# Designing a minibinder for a recombinase catalytic domain

A tyrosine, flanked by isoleucine and leucine on a β-strand, marks the site considered here. The target is a resolvase/invertase-type recombinase catalytic domain-containing protein from a Pseudonocardiales bacterium, and the binder has 63 residues. All structures and binding outcomes here are computed predictions, not assay measurements.

Target sequence: MTANVRPLAFGYLRLSATDPPDVTDQLIAALHAHAYREGLALADIYLDLLDPPVDHPDRSGFCTLMDTLRRYDTCTVLIPTPGHLSRQPDNYAARRTIIEAEAGARLLVIHPAAMSTEQADQ

Starting binder: MRRRYRFRIEPPRNAKGRWYYRLFVVDEDGRPVFGKASVRLYPSRAEAERRAERAVRRLRRRL

Each step mutates the working design, the best so far. The starting binder has no reliably modelled placement on the target, so its residues have no assignable contacts.

## The binder's strands, loops and helix

Problem 1. Does Arg3→Gln/Ala37→Ile, in a binder loop and the fourth strand, make it stick better?

Solution. No, predicted binding stays roughly where it was. Placement remains uncertain, and the pair is set aside.

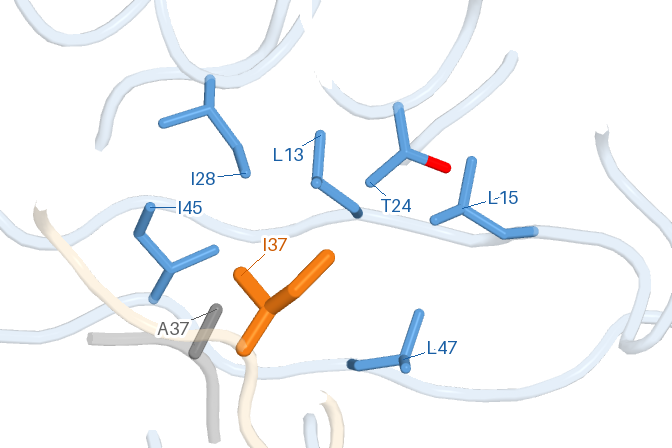
Ala37→Ile near target Ile28, Ile45 and Leu47, with the old side chain gray, the new one orange and target residues blue. Each close-up shows one of several predicted models, with close polar atoms joined by dashes; some don't hold up in repeat predictions, and the text doesn't count them.

Problem 2. Should Tyr20→Phe/Phe24→Asn, both in the binder's third strand, be avoided?

Solution. Yes, predicted binding drops. A hydroxyl and an aromatic ring go together, and without a dependable pose neither loss can be singled out.

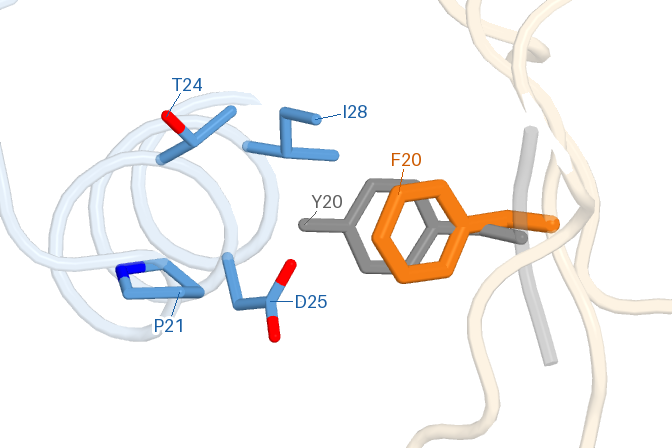
Tyr20→Phe near target Thr24, Asp25 and Ile28.

Problem 3. How does Gly35→Leu, in the binder's fourth strand, affect affinity?

Solution. It is predicted to reduce it. Placement stays unresolved, but glycine may occupy a spot with little room for a side chain.

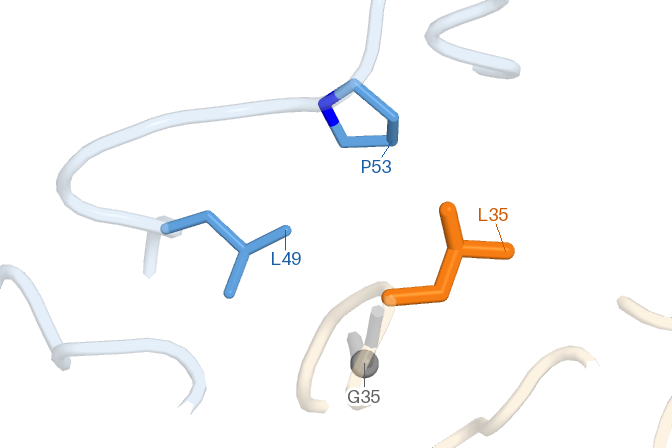
Gly35→Leu near target Leu49 and Pro53, with the old binder overlaid on the new pose.

Problem 4. Does Phe34→Ile/Ala37→Ser, in the same strand, help the binder stick?

Solution. No, modelled binding worsens. No trustworthy contacts show whether the lost ring or the added hydroxyl matters.

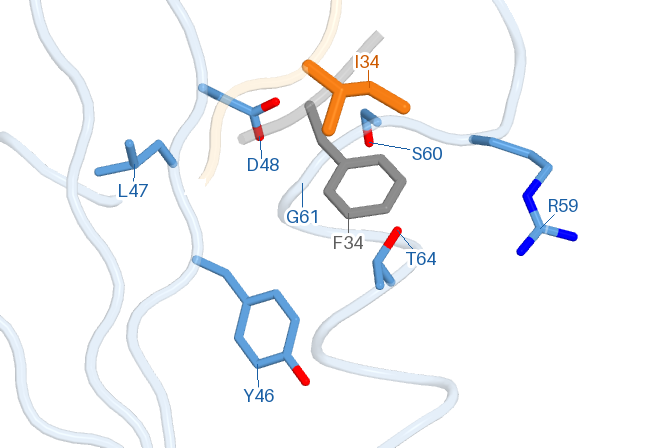
Phe34→Ile near target Arg59, Ser60, Gly61 and Thr64.

Problem 5. Should Pro32→Leu/Phe34→Gln, spanning that strand and the preceding loop, be avoided?

Solution. Yes, computed binding falls, again without a clear pose. Both pairs that remove Phe34 fare worse, which suggests its ring is useful but does not isolate it.

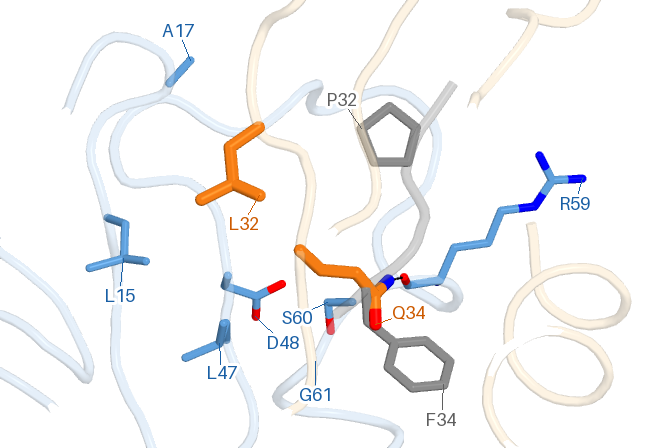
Pro32→Leu/Phe34→Gln near target Leu47, Asp48 and Arg59.

Problem 6. Is Tyr5→Trp, in a binder loop, affinity-enhancing, affinity-reducing or neutral?

Solution. Neutral, by prediction. The larger ring leaves placement unsettled and is not kept.

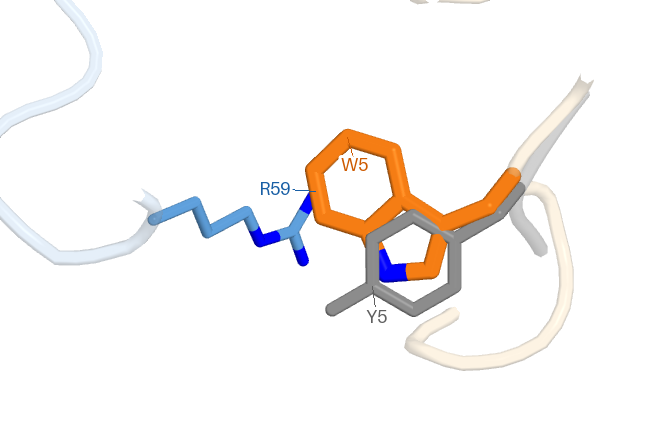
Tyr5→Trp beside target Arg59.

Problem 7. Does Arg62→Lys, in the binder's helix, improve binding?

Solution. No, the prediction hardly moves. The charge is conserved, the pose stays uncertain, and arginine remains.

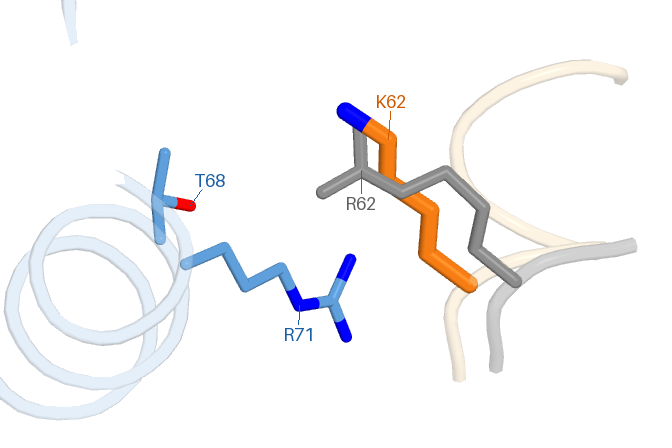
Arg62→Lys near target Thr68 and Arg71.

Problem 8. Should Arg57→Ala, also in the helix, be avoided?

Solution. Not necessarily; it is predicted to be neutral. Ala57 makes no lasting contact, so it may lie outside the interface. The working design is still the original.

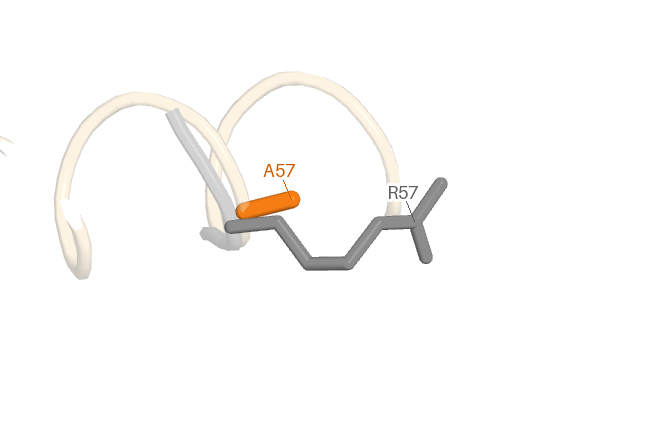
Arg57→Ala, with no target residue close enough to draw.

Problem 9. How would you classify Arg31→Asn/Arg62→Met, in a binder loop and the helix?

Solution. Affinity-enhancing in the model, and both mutations are carried forward. The binder now has a credible pose, with Asn31 against target Val54 and Met62 grazing Thr64. Shedding two positive charges may ease the approach to a region containing target Arg59, though neither mutation can claim the credit alone.

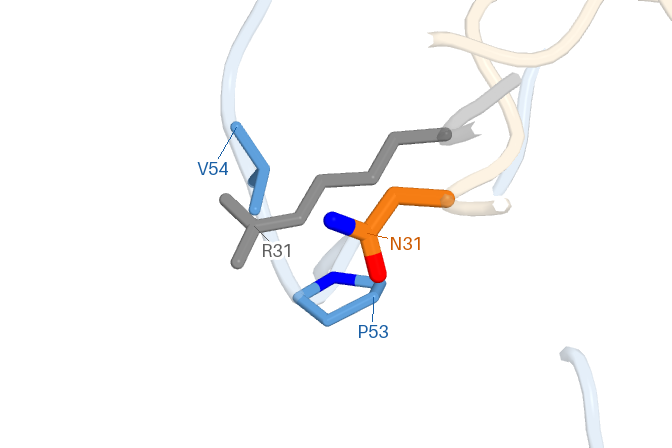
Arg31→Asn near target Pro53 and Val54.

## The target's strand and neighbouring helix

Problem 10. Binder Gly35 forms a backbone-to-backbone hydrogen bond with target Leu47. Does Gly35→Phe strengthen binding?

Solution. No, predicted binding becomes far worse and the pose is no longer reliable. Since leucine also fared poorly here, bulk probably keeps the two strands from pairing.

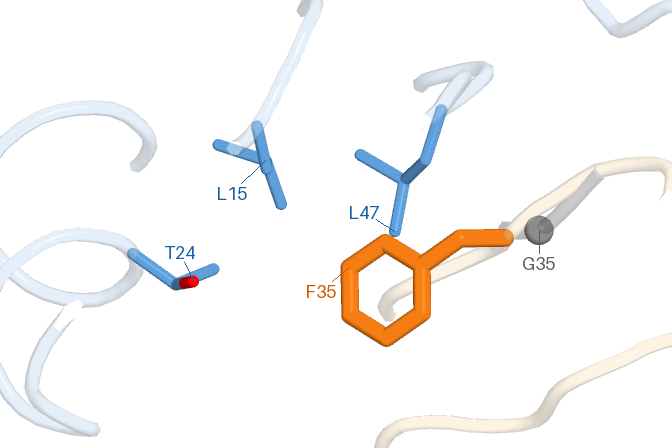
Gly35→Phe overlaid on the earlier pose, near target Leu15, Thr24 and Leu47.

Problem 11. Asn14, in the binder's second strand, has no persistent target contact. Should Asn14→Met be avoided?

Solution. No, it greatly boosts predicted binding and joins the working design. Met14 only brushes target Asp25, but binder Lys16 now rests on Ala29, Arg22 lies against Leu47, and Tyr20 hydrogen-bonds to the Asp25 backbone. Binder Leu63 leaves Arg59. The benefit looks indirect: methionine suits strands better than asparagine and may steady the binder's sheet.

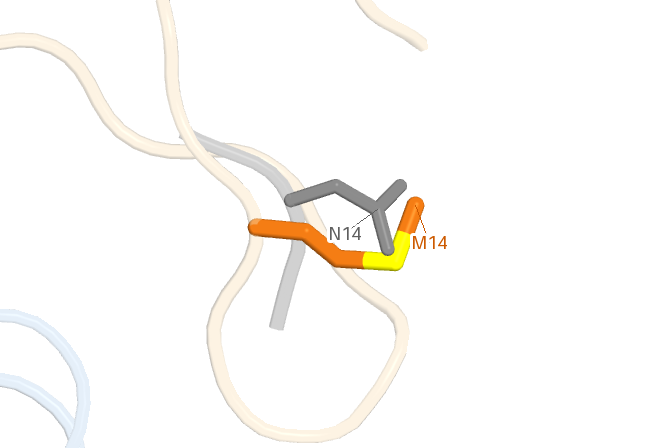
Asn14→Met, with the old binder overlaid on the new pose and no target residue near enough to draw.

Problem 12. Binder Arg13 lies against target Pro21 and forms a salt bridge with Asp25. Binder Ala37 pairs backbones with Ile45 and touches Ile45 and Leu47. How does Arg13→Ala/Ala37→Lys affect affinity?

Solution. The model predicts a steep reduction and no dependable placement. Losing a salt bridge could explain it, as could putting a charge among hydrophobic residues.

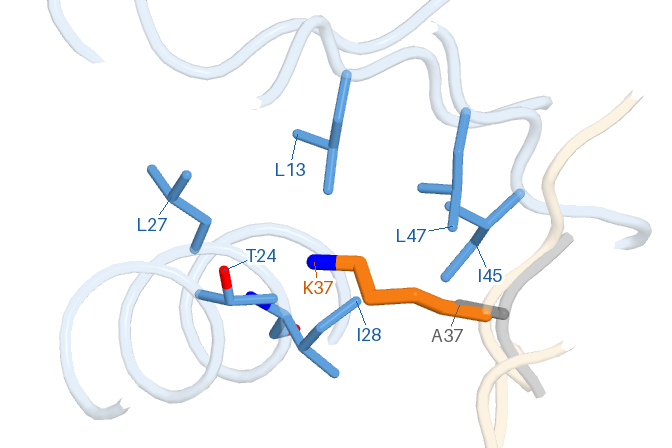
Ala37→Lys overlaid on the earlier pose, near target Ile28, Ile45 and Leu47.

Problem 13. Binder Tyr5 hydrogen-bonds to and rests against target Arg59, while Ala15, in the second strand, skims Asp25 and Ala29. Does Tyr5→Leu/Ala15→Lys improve binding?

Solution. No, computed binding is much worse. Leu5 loses the hydrogen bond and scarcely reaches Arg59, and Lys15 only grazes Asp22 and Asp25. The contacts that arrived with Met14 vanish, so either mutation may have shifted the sheet.

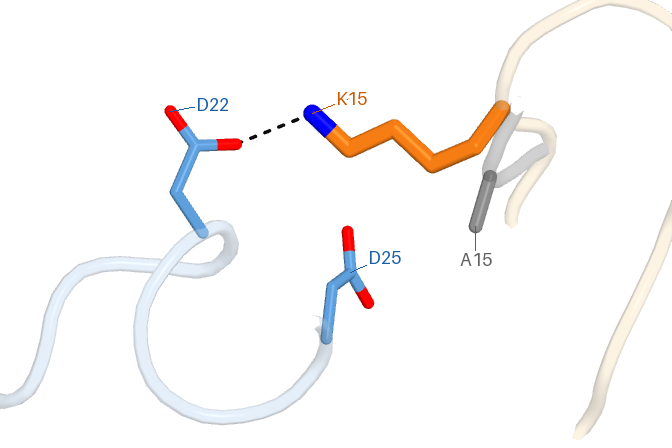
Ala15→Lys near target Asp22 and Asp25, with the old binder overlaid on the new pose.

## Charged contacts at the interface

Problem 14. Binder Lys36, in the fourth strand, forms a salt bridge with target Asp44 and lies along Tyr46. Should Lys36→His be avoided?

Solution. Yes, predicted binding drops sharply and the placement becomes doubtful. Histidine, shorter and mostly uncharged, probably cannot sustain the salt bridge.

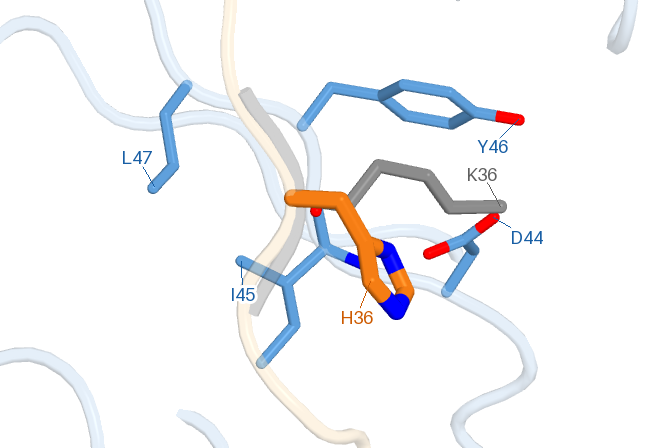
Lys36→His near target Asp44 and Tyr46.

Problem 15. Binder Arg13 contacts target Pro21 and Asp25. How would you classify Arg13→Lys on its own?

Solution. Strongly affinity-reducing in the model. Lys13 makes only glancing contact with both, and the salt bridge disappears. Binder Arg22, Asn31 and Ala37 gain contacts with Thr24, Pro53 and Ile28 respectively, but Lys16 leaves Ala29, Tyr20 loses its bond to the Asp25 backbone, and Leu41 leaves His32. Arginine's reach and flat guanidinium group seem to matter beyond its charge.

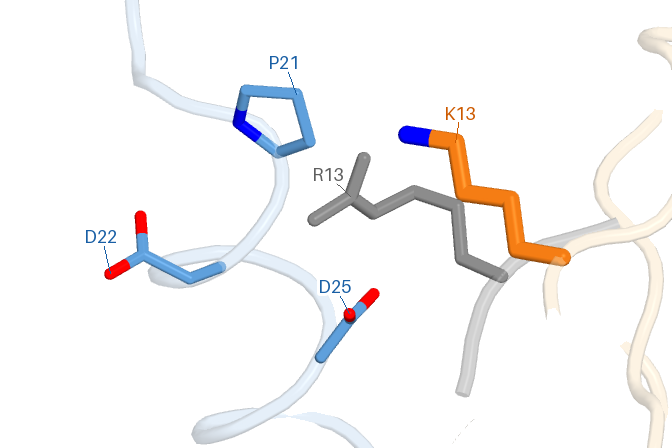
Arg13→Lys near target Pro21, Asp22 and Asp25.

Problem 16. Binder Lys36 touches both Asp44 and Tyr46 of the target. Does Lys36→Ile make the binder stick better?

Solution. No, predicted binding is far weaker. Ile36 still meets Tyr46, but the salt bridge is gone, as is binder Tyr20's bond to the Asp25 backbone. Together with the histidine result, this suggests the position needs a long, positive side chain.

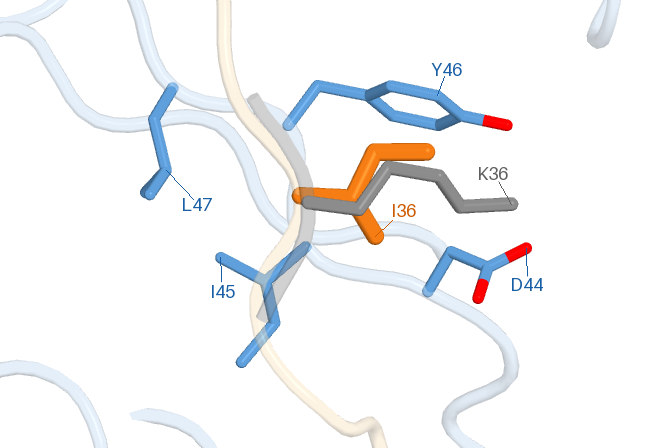
Lys36→Ile near target Asp44 and Tyr46.

## The loop beside target His32

Problem 17. Binder Leu41 rests on target His32. Should Leu41→Ile be avoided?

Solution. Yes, modelled binding falls steeply. Ile41 holds no stable contact, and binder Lys16 leaves Ala29. New hydrogen bonds from binder Arg13 to the Pro21 backbone and Arg22 to Thr24, plus Ala37 touching Ile28, do not compensate. Isoleucine branches closer to the backbone and probably fits the histidine ring less well.

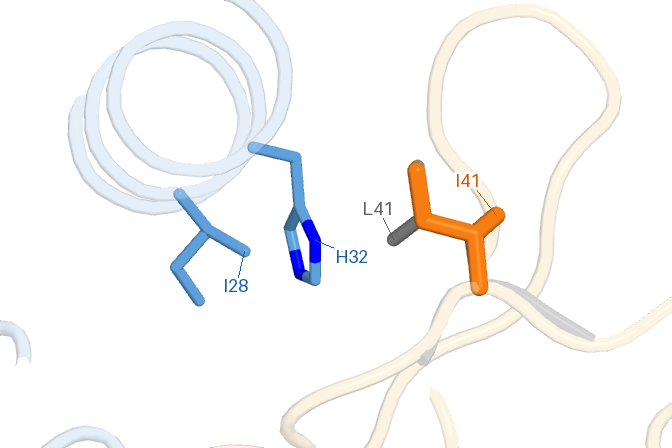
Leu41→Ile near target Ile28 and His32.

Problem 18. Binder Val39 hydrogen-bonds through its backbone to target His32 and touches Leu42, Ala43, Asp44 and Ile45. How does Val39→Pro affect affinity?

Solution. It is predicted to enhance it greatly, and it is kept. Pro39 retains all these contacts except Ile45. Binder Ser38 adds a backbone hydrogen bond to His32 and Leu63 returns to Arg59, although Tyr20 loses its bond to the Asp25 backbone. Proline probably stiffens the loop in a shape that suits His32.

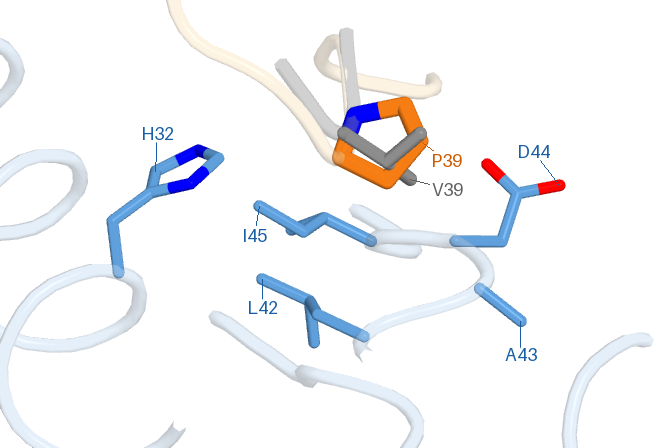
Val39→Pro near target His32, Leu42, Ala43 and Asp44.

## What this target wants from a binder

The best design carries Asn14→Met/Arg31→Asn/Val39→Pro/Arg62→Met. It has a confidently modelled interface and is predicted to bind far better than the start.

Final binder: MRRRYRFRIEPPRMAKGRWYYRLFVVDEDGNPVFGKASPRLYPSRAEAERRAERAVRRLRRML

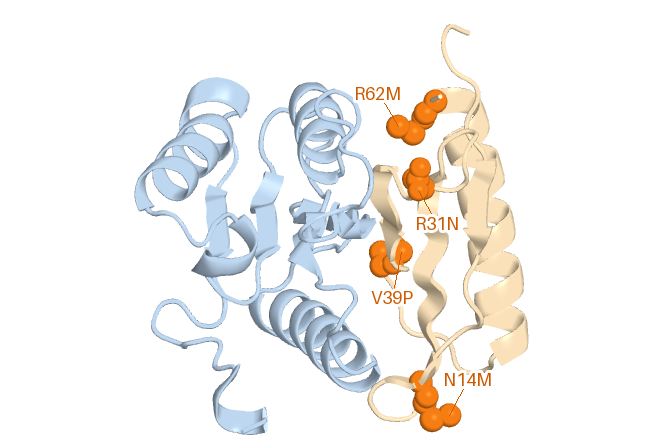
The final complex, with the target pale blue, the binder pale orange and side chains that differ from the start as orange spheres.

The predictions favor a binder strand paired with target Ile45 and Leu47, with glycine at binder position 35 and alanine retained at 37. Salt bridges flank it, from binder Lys36 to Asp44 and Arg13 to Asp25. Target His32 is best met by Leu41 and the backbone of Ser38 and Pro39. Methionine at binder position 14 appears to help indirectly.

Binder aromatics complete the modelled interface: Tyr20 on Asp25 and Ile28, Phe24 on Leu47, and Phe34 on Arg59 to Gly61 and Thr64. These were only mutated in pairs, so their individual worth is uncertain, as is that of the uncharged residues at 31 and 62.

The predictions argue against bulk at binder position 35, loss of the charge at 36, and even such conservative-looking mutations as Arg13→Lys and Leu41→Ile.